User: The target is the beta subunit of nitrile hydratase from Rhodococcus erythropolis: MDGVHDLAGVQGFGKVPHTVNADIGPTFHAEWEHLPYSLMFAGVAELGAFSVDEVRYVVERMEPRHYMMTPYYERYVIGVATLMVEKGILTQDELESLAGGPFPLSRPSESEGRPAPVETTTFEVGQRVRVRDEYVPGHIRMPAYCRGRVGTISHRTTEKWPFPDAIGHGRNDAGEEPTYHVKFAAEELFGSDTDGGSVVVDLFEGYLEPAA

The starting design is a 69-residue minibinder: MFADDFGEVRVREMPIKYDGRPSTFVSVQFYSEEDGSLIDSVPYIQRPDDDEPYLPPDDFDNNVWIEPP

In silico complex, binder last:
Amino acid sequence: MDGVHDLAGVQGFGKVPHTVNADIGPTFHAEWEHLPYSLMFAGVAELGAFSVDEVRYVVERMEPRHYMMTPYYERYVIGVATLMVEKGILTQDELESLAGGPFPLSRPSESEGRPAPVETTTFEVGQRVRVRDEYVPGHIRMPAYCRGRVGTISHRTTEKWPFPDAIGHGRNDAGEEPTYHVKFAAEELFGSDTDGGSVVVDLFEGYLEPAA
Amino acid sequence: MFADDFGEVRVREMPIKYDGRPSTFVSVQFYSEEDGSLIDSVPYIQRPDDDEPYLPPDDFDNNVWIEPP
Repeated sequence: MDGVHDLAGVQGFGKVPHTVNADIGPTFHAEWEHLPYSLMFAGVAELGAFSVDEVRYVVERMEPRHYMMTPYYERYVIGVATLMVEKGILTQDELESLAGGPFPLSRPSESEGRPAPVETTTFEVGQRVRVRDEYVPGHIRMPAYCRGRVGTISHRTTEKWPFPDAIGHGRNDAGEEPTYHVKFAAEELFGSDTDGGSVVVDLFEGYLEPAA
Repeated sequence: MFADDFGEVRVREMPIKYDGRPSTFVSVQFYSEEDGSLIDSVPYIQRPDDDEPYLPPDDFDNNVWIEPP
């Protein structure tokens, strides 16, 4: 399969995640490993029932211990199953009948999300930016450790993507924005107990403001 | 492409102090078998006192990577 066909139009960097839990012995190449991607593609492309961003958010809504104990591909099975129930494609009773037992799902959303920003600032490579100091109860693609922190633009994407805080909730006001690779000194994010390295984060334009 | 194209997984670690506690910032990086390019990365923070399983960071579902000094 070509990476170009990997749902690239719905994600900021177009890549299909691979499980961290790759066992050096038996590799994770079993035929069922394609199932979560096929279900996600069918839900997005064939049915138009939900977006990839909604899949990302529903996985984020898993109970935290359940999330950590669940292998990577199974998280997406749980996520897609939850969305199918929430969208009315299946009932939970139907799902559990097919599974042959209880099938714990993600928690319901407690947020309606938010629309894309009315206005944003375009940034240039080399420009200093600050991640907006915002606390969002719904879906966001901004790591908490970079909130309010200052970094430097190293790259701006030519592609644009729907704003995650909107499309991850199925909203129609997501617009489109570029993302930026923002380079942060490790001490900016984590303080003086670092190796002096850097962390690069891919951030939507709407999460950023000028620093100087 | 992806089932056949994943050649190498690298785990990069950086010591940090997070929420006042010594911790490790971890970036799990996926490289293309075809040309050695970075395809994706999955970050998280490992705290020294945590038992398994790790608590996922709420915001670590972004492409994030470490560059050494």

What is the site like?

Reply: On the target, it includes a helical region with Arg56, Tyr67, Tyr72 and Tyr76, a loop from Arg141 to Pro143, and a strand from Ser198 to Asp202. Target Val20, Ile24 and Phe190 add nonpolar surface. All structures and binding outcomes here are computed predictions, not laboratory measurements.

The starting design cannot be placed reliably on the target. It is the first incumbent, meaning the best design so far, on which each round's substitutions are made.

User: Do p.Met1Leu, p.Val42Glu and p.Asn63Leu together weaken the predicted interaction?

Reply: No, it is essentially unaffected, and the incumbent stays. Two loop positions become leucine and the binder's third strand gains a negative charge, but no dependable binding mode emerges.

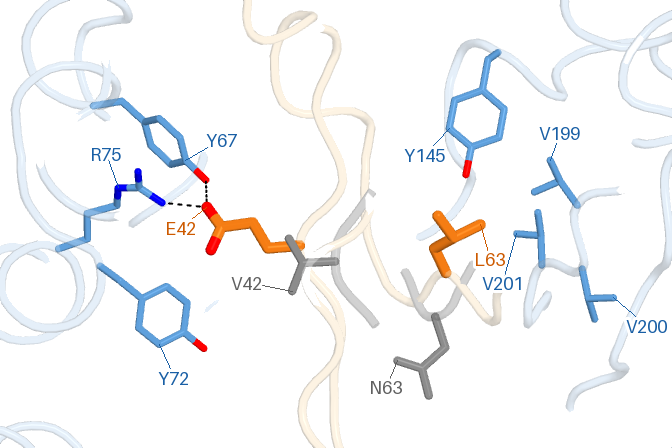
Binder p.Asn63Leu and p.Val42Glu, with old side chains gray, new ones orange, and target residues including Tyr72 and Val201 blue. The close-ups each come from a single predicted structure, whose polar contacts are dashed; the text goes by what most predictions agree on, which may be fewer bonds.

User: Does the p.Pro15Asn variant retain less predicted affinity than the incumbent?

Reply: No, it retains about the same and is not kept. Replacing proline frees a backbone amide in the binder's first strand, yet placement remains uncertain.

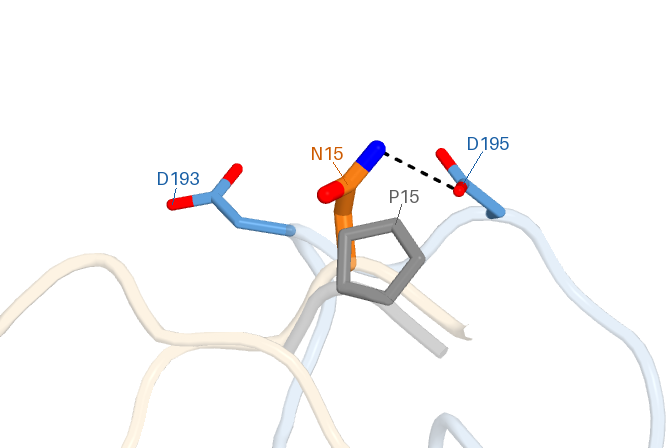
Binder p.Pro15Asn with target Asp193 and Asp195.

User: Is p.Met1Leu alone predicted to make a stronger or weaker binder?

Reply: Weaker, so it is dropped. It swaps a flexible terminal side chain for a branched one. The same substitution is tolerated as part of the first round, and there are no reliable contacts to explain the difference.

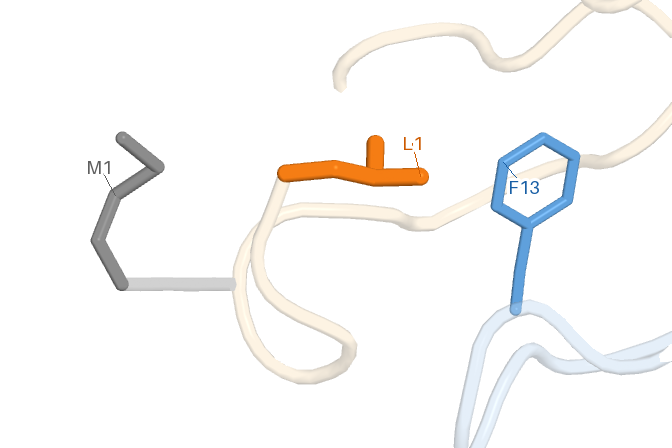
Binder p.Met1Leu with target Phe13, the old binder overlaid on the new pose.

User: Does p.Ile16Phe weaken the modelled interaction?

Reply: Yes, it does, and isoleucine stays. A larger aromatic side chain might fit the binder's first strand poorly, but without a trustworthy complex that is a guess.

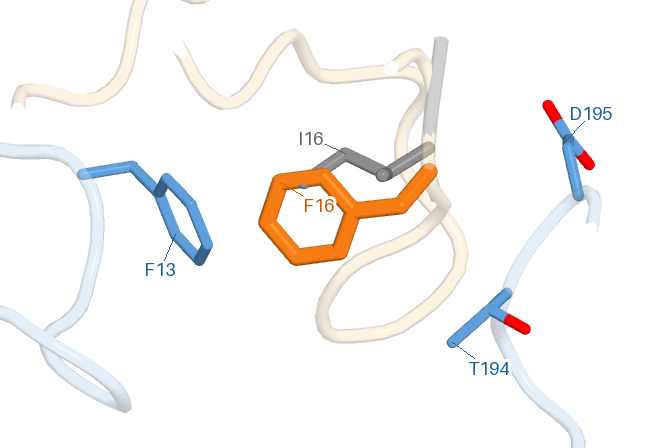
Binder p.Ile16Phe with target Phe13, Thr194 and Asp195, the old binder overlaid on the new pose.

User: With p.Phe25Leu, p.Phe30Asn, p.Asn63Gly and p.Trp65Gln, does the binder retain less predicted affinity?

Reply: Yes, it retains less, and the set is discarded. The binder loses aromatic side chains from its second and fourth strands and gains a flexible loop glycine. That could loosen the fold, though the complex stays unresolved and no single substitution can be blamed.

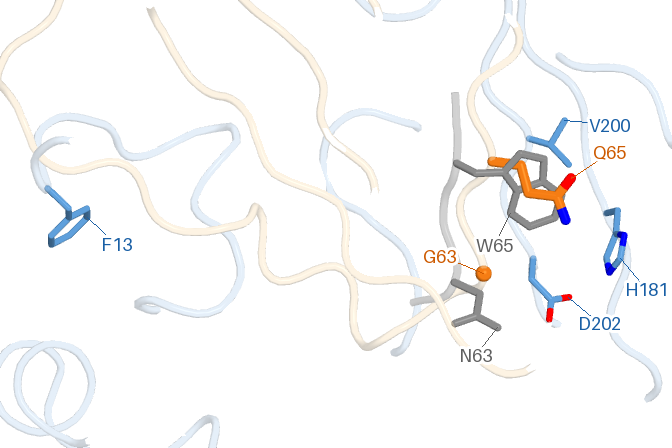
Binder p.Trp65Gln and p.Asn63Gly with target Phe13, His181, Val200 and Asp202.

User: Is the p.Asp61Glu variant expected to bind more strongly or more weakly?

Reply: Neither, it is predicted to be about on par with the incumbent, which stays. The loop side chain lengthens and keeps its charge, without settling the binder onto the target.

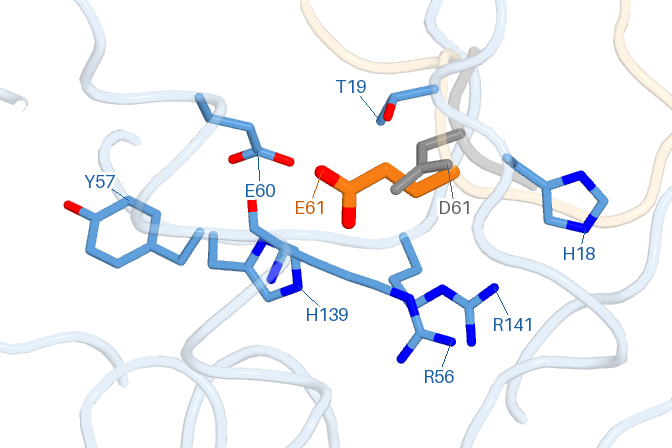
Binder p.Asp61Glu with target residues including Arg56, Glu60 and Arg141.

User: Do p.Pro15Asp, p.Leu55Met, p.Pro56Ile and p.Asn62Leu weaken the computed interaction?

Reply: Yes, they weaken it, and none is kept. They remove two backbone-restraining prolines, add a charge to the binder's first strand and make its long loop more hydrophobic. Placement is too uncertain to show which matters.

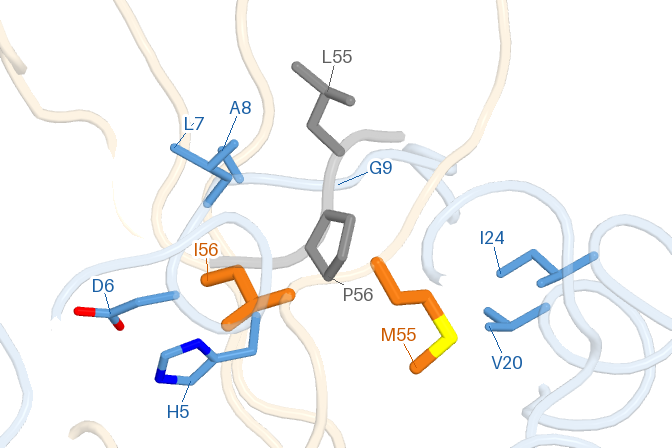
Binder p.Pro56Ile and p.Leu55Met with target residues including His5, Val20 and Ile24, the old binder overlaid on the new pose.

User: Does the p.Met1His variant retain less predicted affinity?

Reply: No, about the same, so methionine stays. A polar ring at the binder's amino terminus leaves the binding mode undefined.

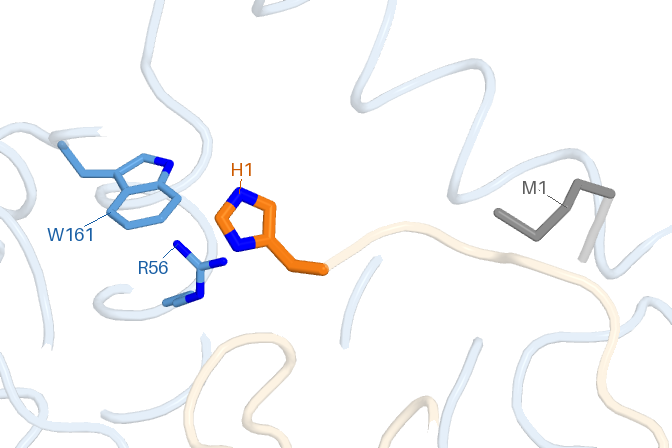
Binder p.Met1His with target Arg56 and Trp161, the old binder overlaid on the new pose.

User: Do p.Met1Asn, p.Asp5Tyr, p.Phe30Arg and p.Pro69Trp give a stronger or weaker predicted binder?

Reply: Neither, it is roughly level, and the incumbent holds. Aromatic rings near both ends and a positive charge in the binder's second strand produce no credible interface.

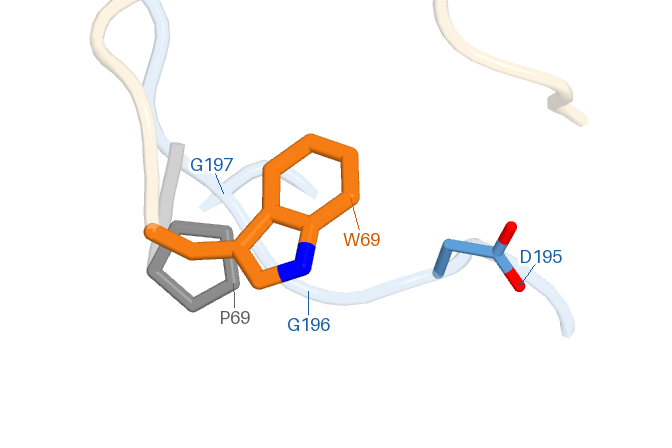
Binder p.Pro69Trp with target Asp195, Gly196 and Gly197.

User: Does p.Asp59Val weaken the modelled interaction?

Reply: No, it is essentially unchanged, and aspartate stays. Trading a loop charge for a small hydrophobic group still leaves the binder without a clear position.

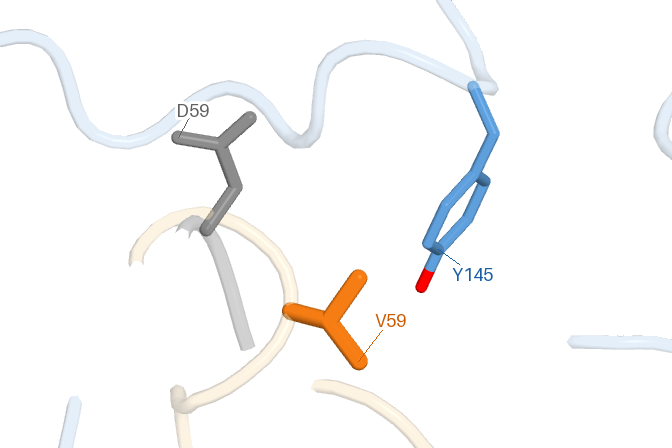
Binder p.Asp59Val with target Tyr145, the old binder overlaid on the new pose.

User: Does a variant with p.Lys17Leu, p.Tyr54Val, p.Leu55Pro and p.Asp61Gly retain less computed affinity?

Reply: Yes, less, so it is set aside. It loses charged and aromatic side chains, while proline and glycine could reshape the binder's long loop. No dependable contacts are available to check that idea.

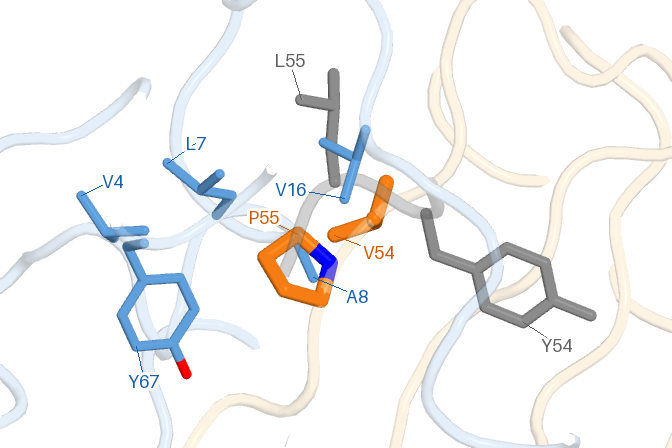
Binder p.Leu55Pro and p.Tyr54Val with target residues including Val16 and Tyr67, the old binder overlaid on the new pose.

User: Is the binder predicted to be stronger or weaker with p.Phe2Asp, p.Pro56Leu, p.Asn62Ile and p.Asn63Leu?

Reply: Stronger, and it becomes the incumbent. A defined binding mode now appears. Binder Ile62 rests against target Arg141 and Pro143, and binder Leu63 forms a main-chain hydrogen bond with the backbone of target Asp202. Binder Leu56 grazes target His5 and Tyr145, while binder Asp2 has no consistent partner.

Isoleucine plausibly suits the proline ring and the arginine's hydrocarbon stem better than asparagine does. Credit belongs to the whole set, however: p.Asn63Leu, and similar hydrophobic residues at binder positions 56 and 62, bring no gain in earlier combinations.

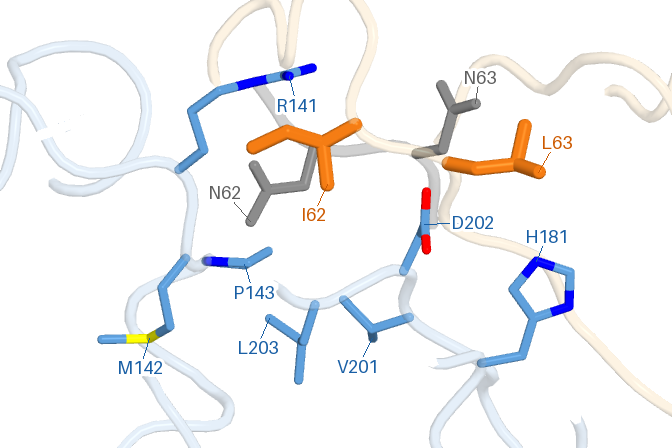
Binder p.Asn62Ile and p.Asn63Leu with target residues including Arg141, Pro143 and Asp202.

User: Do p.Ala3Ile, p.Phe6Leu and p.Pro53Ile weaken the predicted interaction?

Reply: Yes, severely, and they are rejected. The defined binding mode disappears. Beforehand, binder Ala3 and Phe6 have no lasting target contact, and binder Pro53 only brushes target Val16 and His18, so lost contacts hardly explain the drop. These residues may instead support the binder's shape.

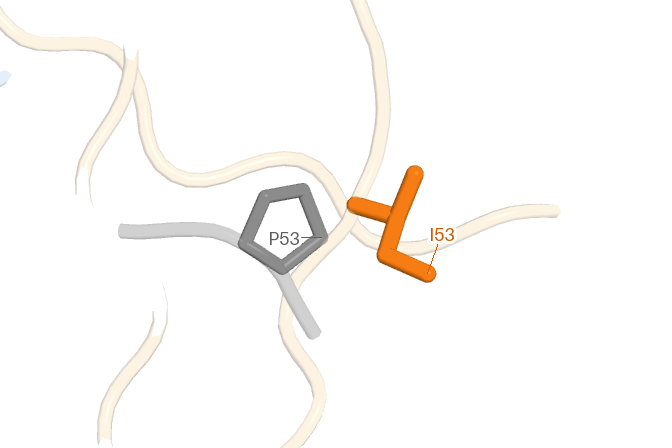
Binder p.Pro53Ile, the old binder overlaid on the new pose, with no target residue near enough to draw.

User: Does the p.Asp19Ile variant retain less predicted affinity?

Reply: No, it retains about the same and is not adopted. Binder Asp19 lightly touches target Gln11 and Gly12, whereas isoleucine skims target Ala8. The binder shifts, hydrogen bonding to target Thr27 through the backbone of its first two residues and setting its Ala3 against target Ile24. Meanwhile, binder Met14 and Asp61 lose their packing against target Val199 and Arg56, respectively. The gains and losses may cancel.

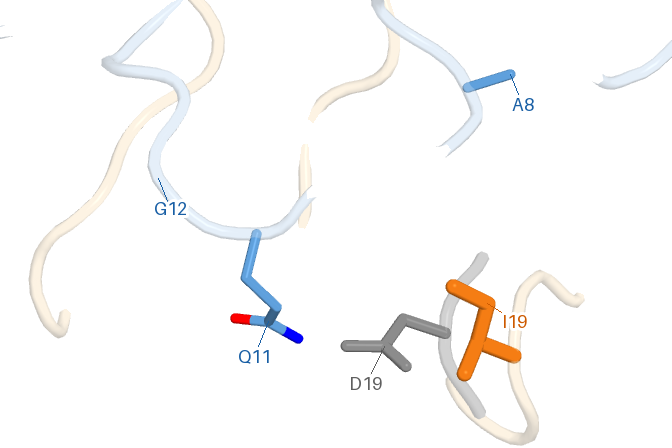
Binder p.Asp19Ile with target Ala8, Gln11 and Gly12.

User: Is the p.Phe60Ile variant a stronger or weaker binder in the predictions?

Reply: Slightly stronger, making it the incumbent. Binder Phe60 lies against target Arg56 and Tyr76, whereas isoleucine makes no persistent target contact. Losing that packing does not explain an improvement, though the accompanying shift in the binder's position might.

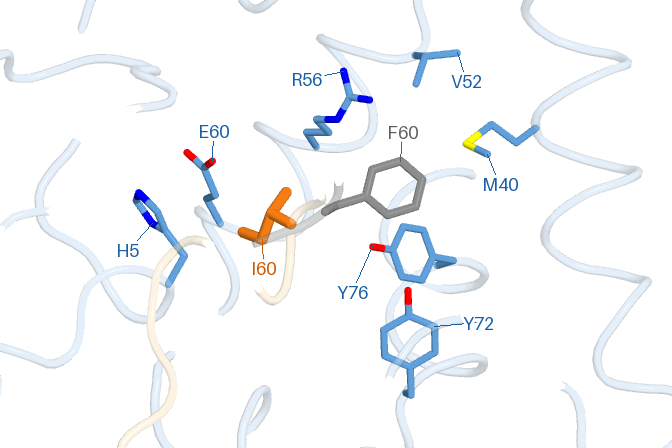
Binder p.Phe60Ile with target residues including Arg56, Tyr72 and Tyr76.

User: Do p.Met14Ile, p.Ser41Ala and p.Ile60Phe weaken the modelled interaction?

Reply: No, it is predicted to tighten, and all three carry forward. The binder moves again, and its restored Phe60 nestles among target Val59, Tyr67, Tyr72 and Tyr76, a natural setting for an aromatic ring. At binder position 14, isoleucine keeps methionine's contacts with target Ala186 and Gly197 but exchanges target Ser198 and Val199 for Thr194. Binder position 41 has no stable target partner before or after.

No substitution is isolated here. Since phenylalanine leaves in one improvement and returns in another, its value may depend on how the binder sits.

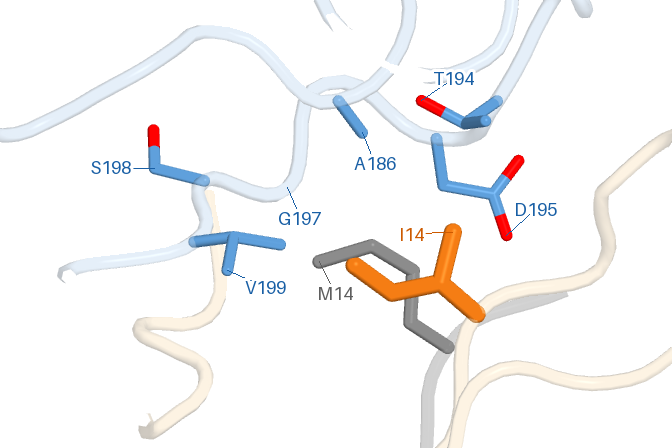
Binder p.Met14Ile with target residues including Ala186, Thr194 and Gly197.

User: Does the p.Val42Glu variant retain less predicted affinity than this incumbent?

Reply: No, it holds more and takes over. Valine has no regular target contact, while the longer glutamate hydrogen bonds to target Tyr72, whose hydroxyl suits a carboxylate. As the binder repositions, its Tyr54 meets target Tyr67, and its Leu55 gains a backbone hydrogen bond to that tyrosine and packing against target Tyr72. Binder Tyr18 loses contact with target Phe190.

The first round includes this substitution without a gain, suggesting that it helps only when the surrounding interface is in place, although the other substitutions there cloud the comparison.

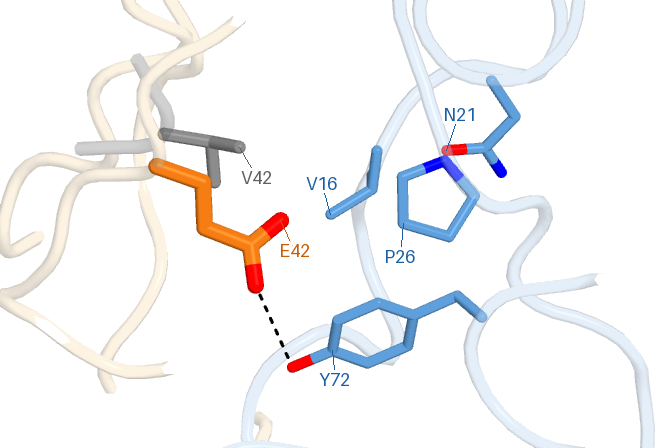
Binder p.Val42Glu with target Val16, Asn21, Pro26 and Tyr72.

User: Do p.Asp2Phe, p.Lys17Arg, p.Asp61Ser and p.Ile62Asn make a stronger or weaker predicted binder?

Reply: Far weaker, so the incumbent stays. The variant can no longer be placed reliably. In the incumbent, binder Asp61 lies against target Arg56, forms a salt bridge with it and makes a backbone hydrogen bond to target Arg141. Binder Ile62 covers target Arg141, Met142 and Pro143.

Serine removes the charge and asparagine the hydrophobic surface. These are the likeliest causes, since binder Asp2 has no settled contact and binder Lys17 only grazes target Asp193, but the four effects cannot be separated.

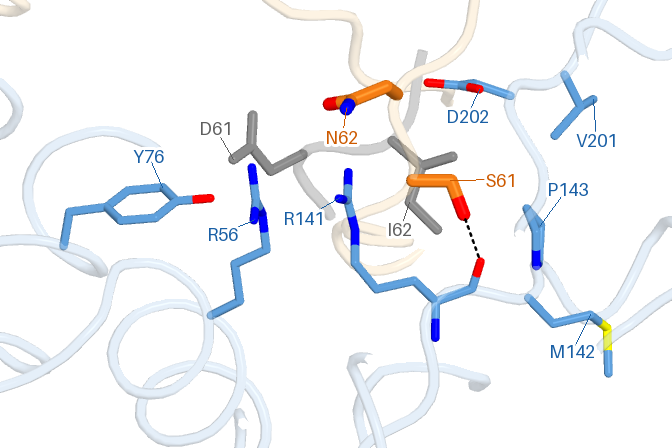
Binder p.Ile62Asn and p.Asp61Ser with target residues including Arg56, Arg141, Met142 and Pro143.

User: Which design is best overall?

Reply: The one carrying p.Phe2Asp, p.Met14Ile, p.Ser41Ala, p.Val42Glu, p.Pro56Leu, p.Asn62Ile and p.Asn63Leu. It is predicted to bind far better than the start, with a confidently modelled interface.

Its sequence is: MDADDFGEVRVREIPIKYDGRPSTFVSVQFYSEEDGSLIDAEPYIQRPDDDEPYLLPDDFDILVWIEPP

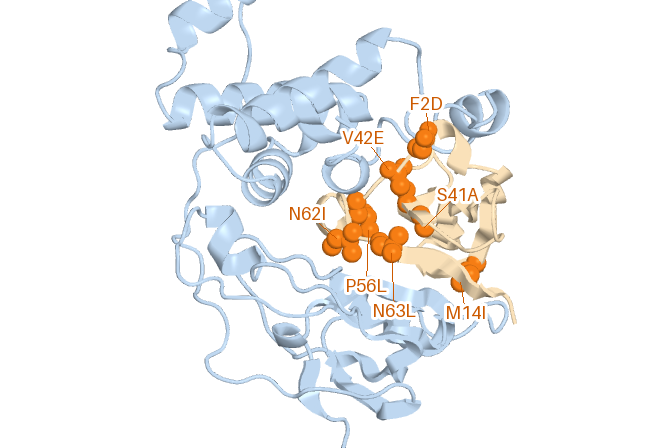
The whole final complex, with the target pale blue, the binder pale orange and side chains that differ from the start as orange spheres.

User: What does this target want from a binder?

Reply: The predictions favor a binder loop combining aromatic, acidic and hydrophobic side chains. In the best design, Phe60 sits among target Arg56, Val59, Tyr72 and Tyr76, binder Asp61 pairs with target Arg56, and binder Ile62 covers target Arg141 to Pro143. With that loop in place, they favor glutamate at binder position 42 to reach target Tyr72, the clearest gain from a single substitution.

The modelled interface also uses backbone pairing, joining binder Leu63, Trp65 and Glu67 to target Asp202, Val200 and Ser198, respectively. Binder Glu67 adds a salt bridge to target Lys183. Nonpolar packing extends the interface: binder Ile14 meets target Ala186, binder Ile16 and Phe25 meet target Phe190, and binder Val11, Val28, Tyr44 and Pro53 gather around target Ile24. Most of these positions are never varied alone.

The predictions argue against stripping the charge and hydrophobic bulk from binder positions 61 and 62 together, and against changing binder Ala3, Phe6 and Pro53 as a group. They favor caution even with residues that scarcely contact the target, because those may hold the binding surface in shape.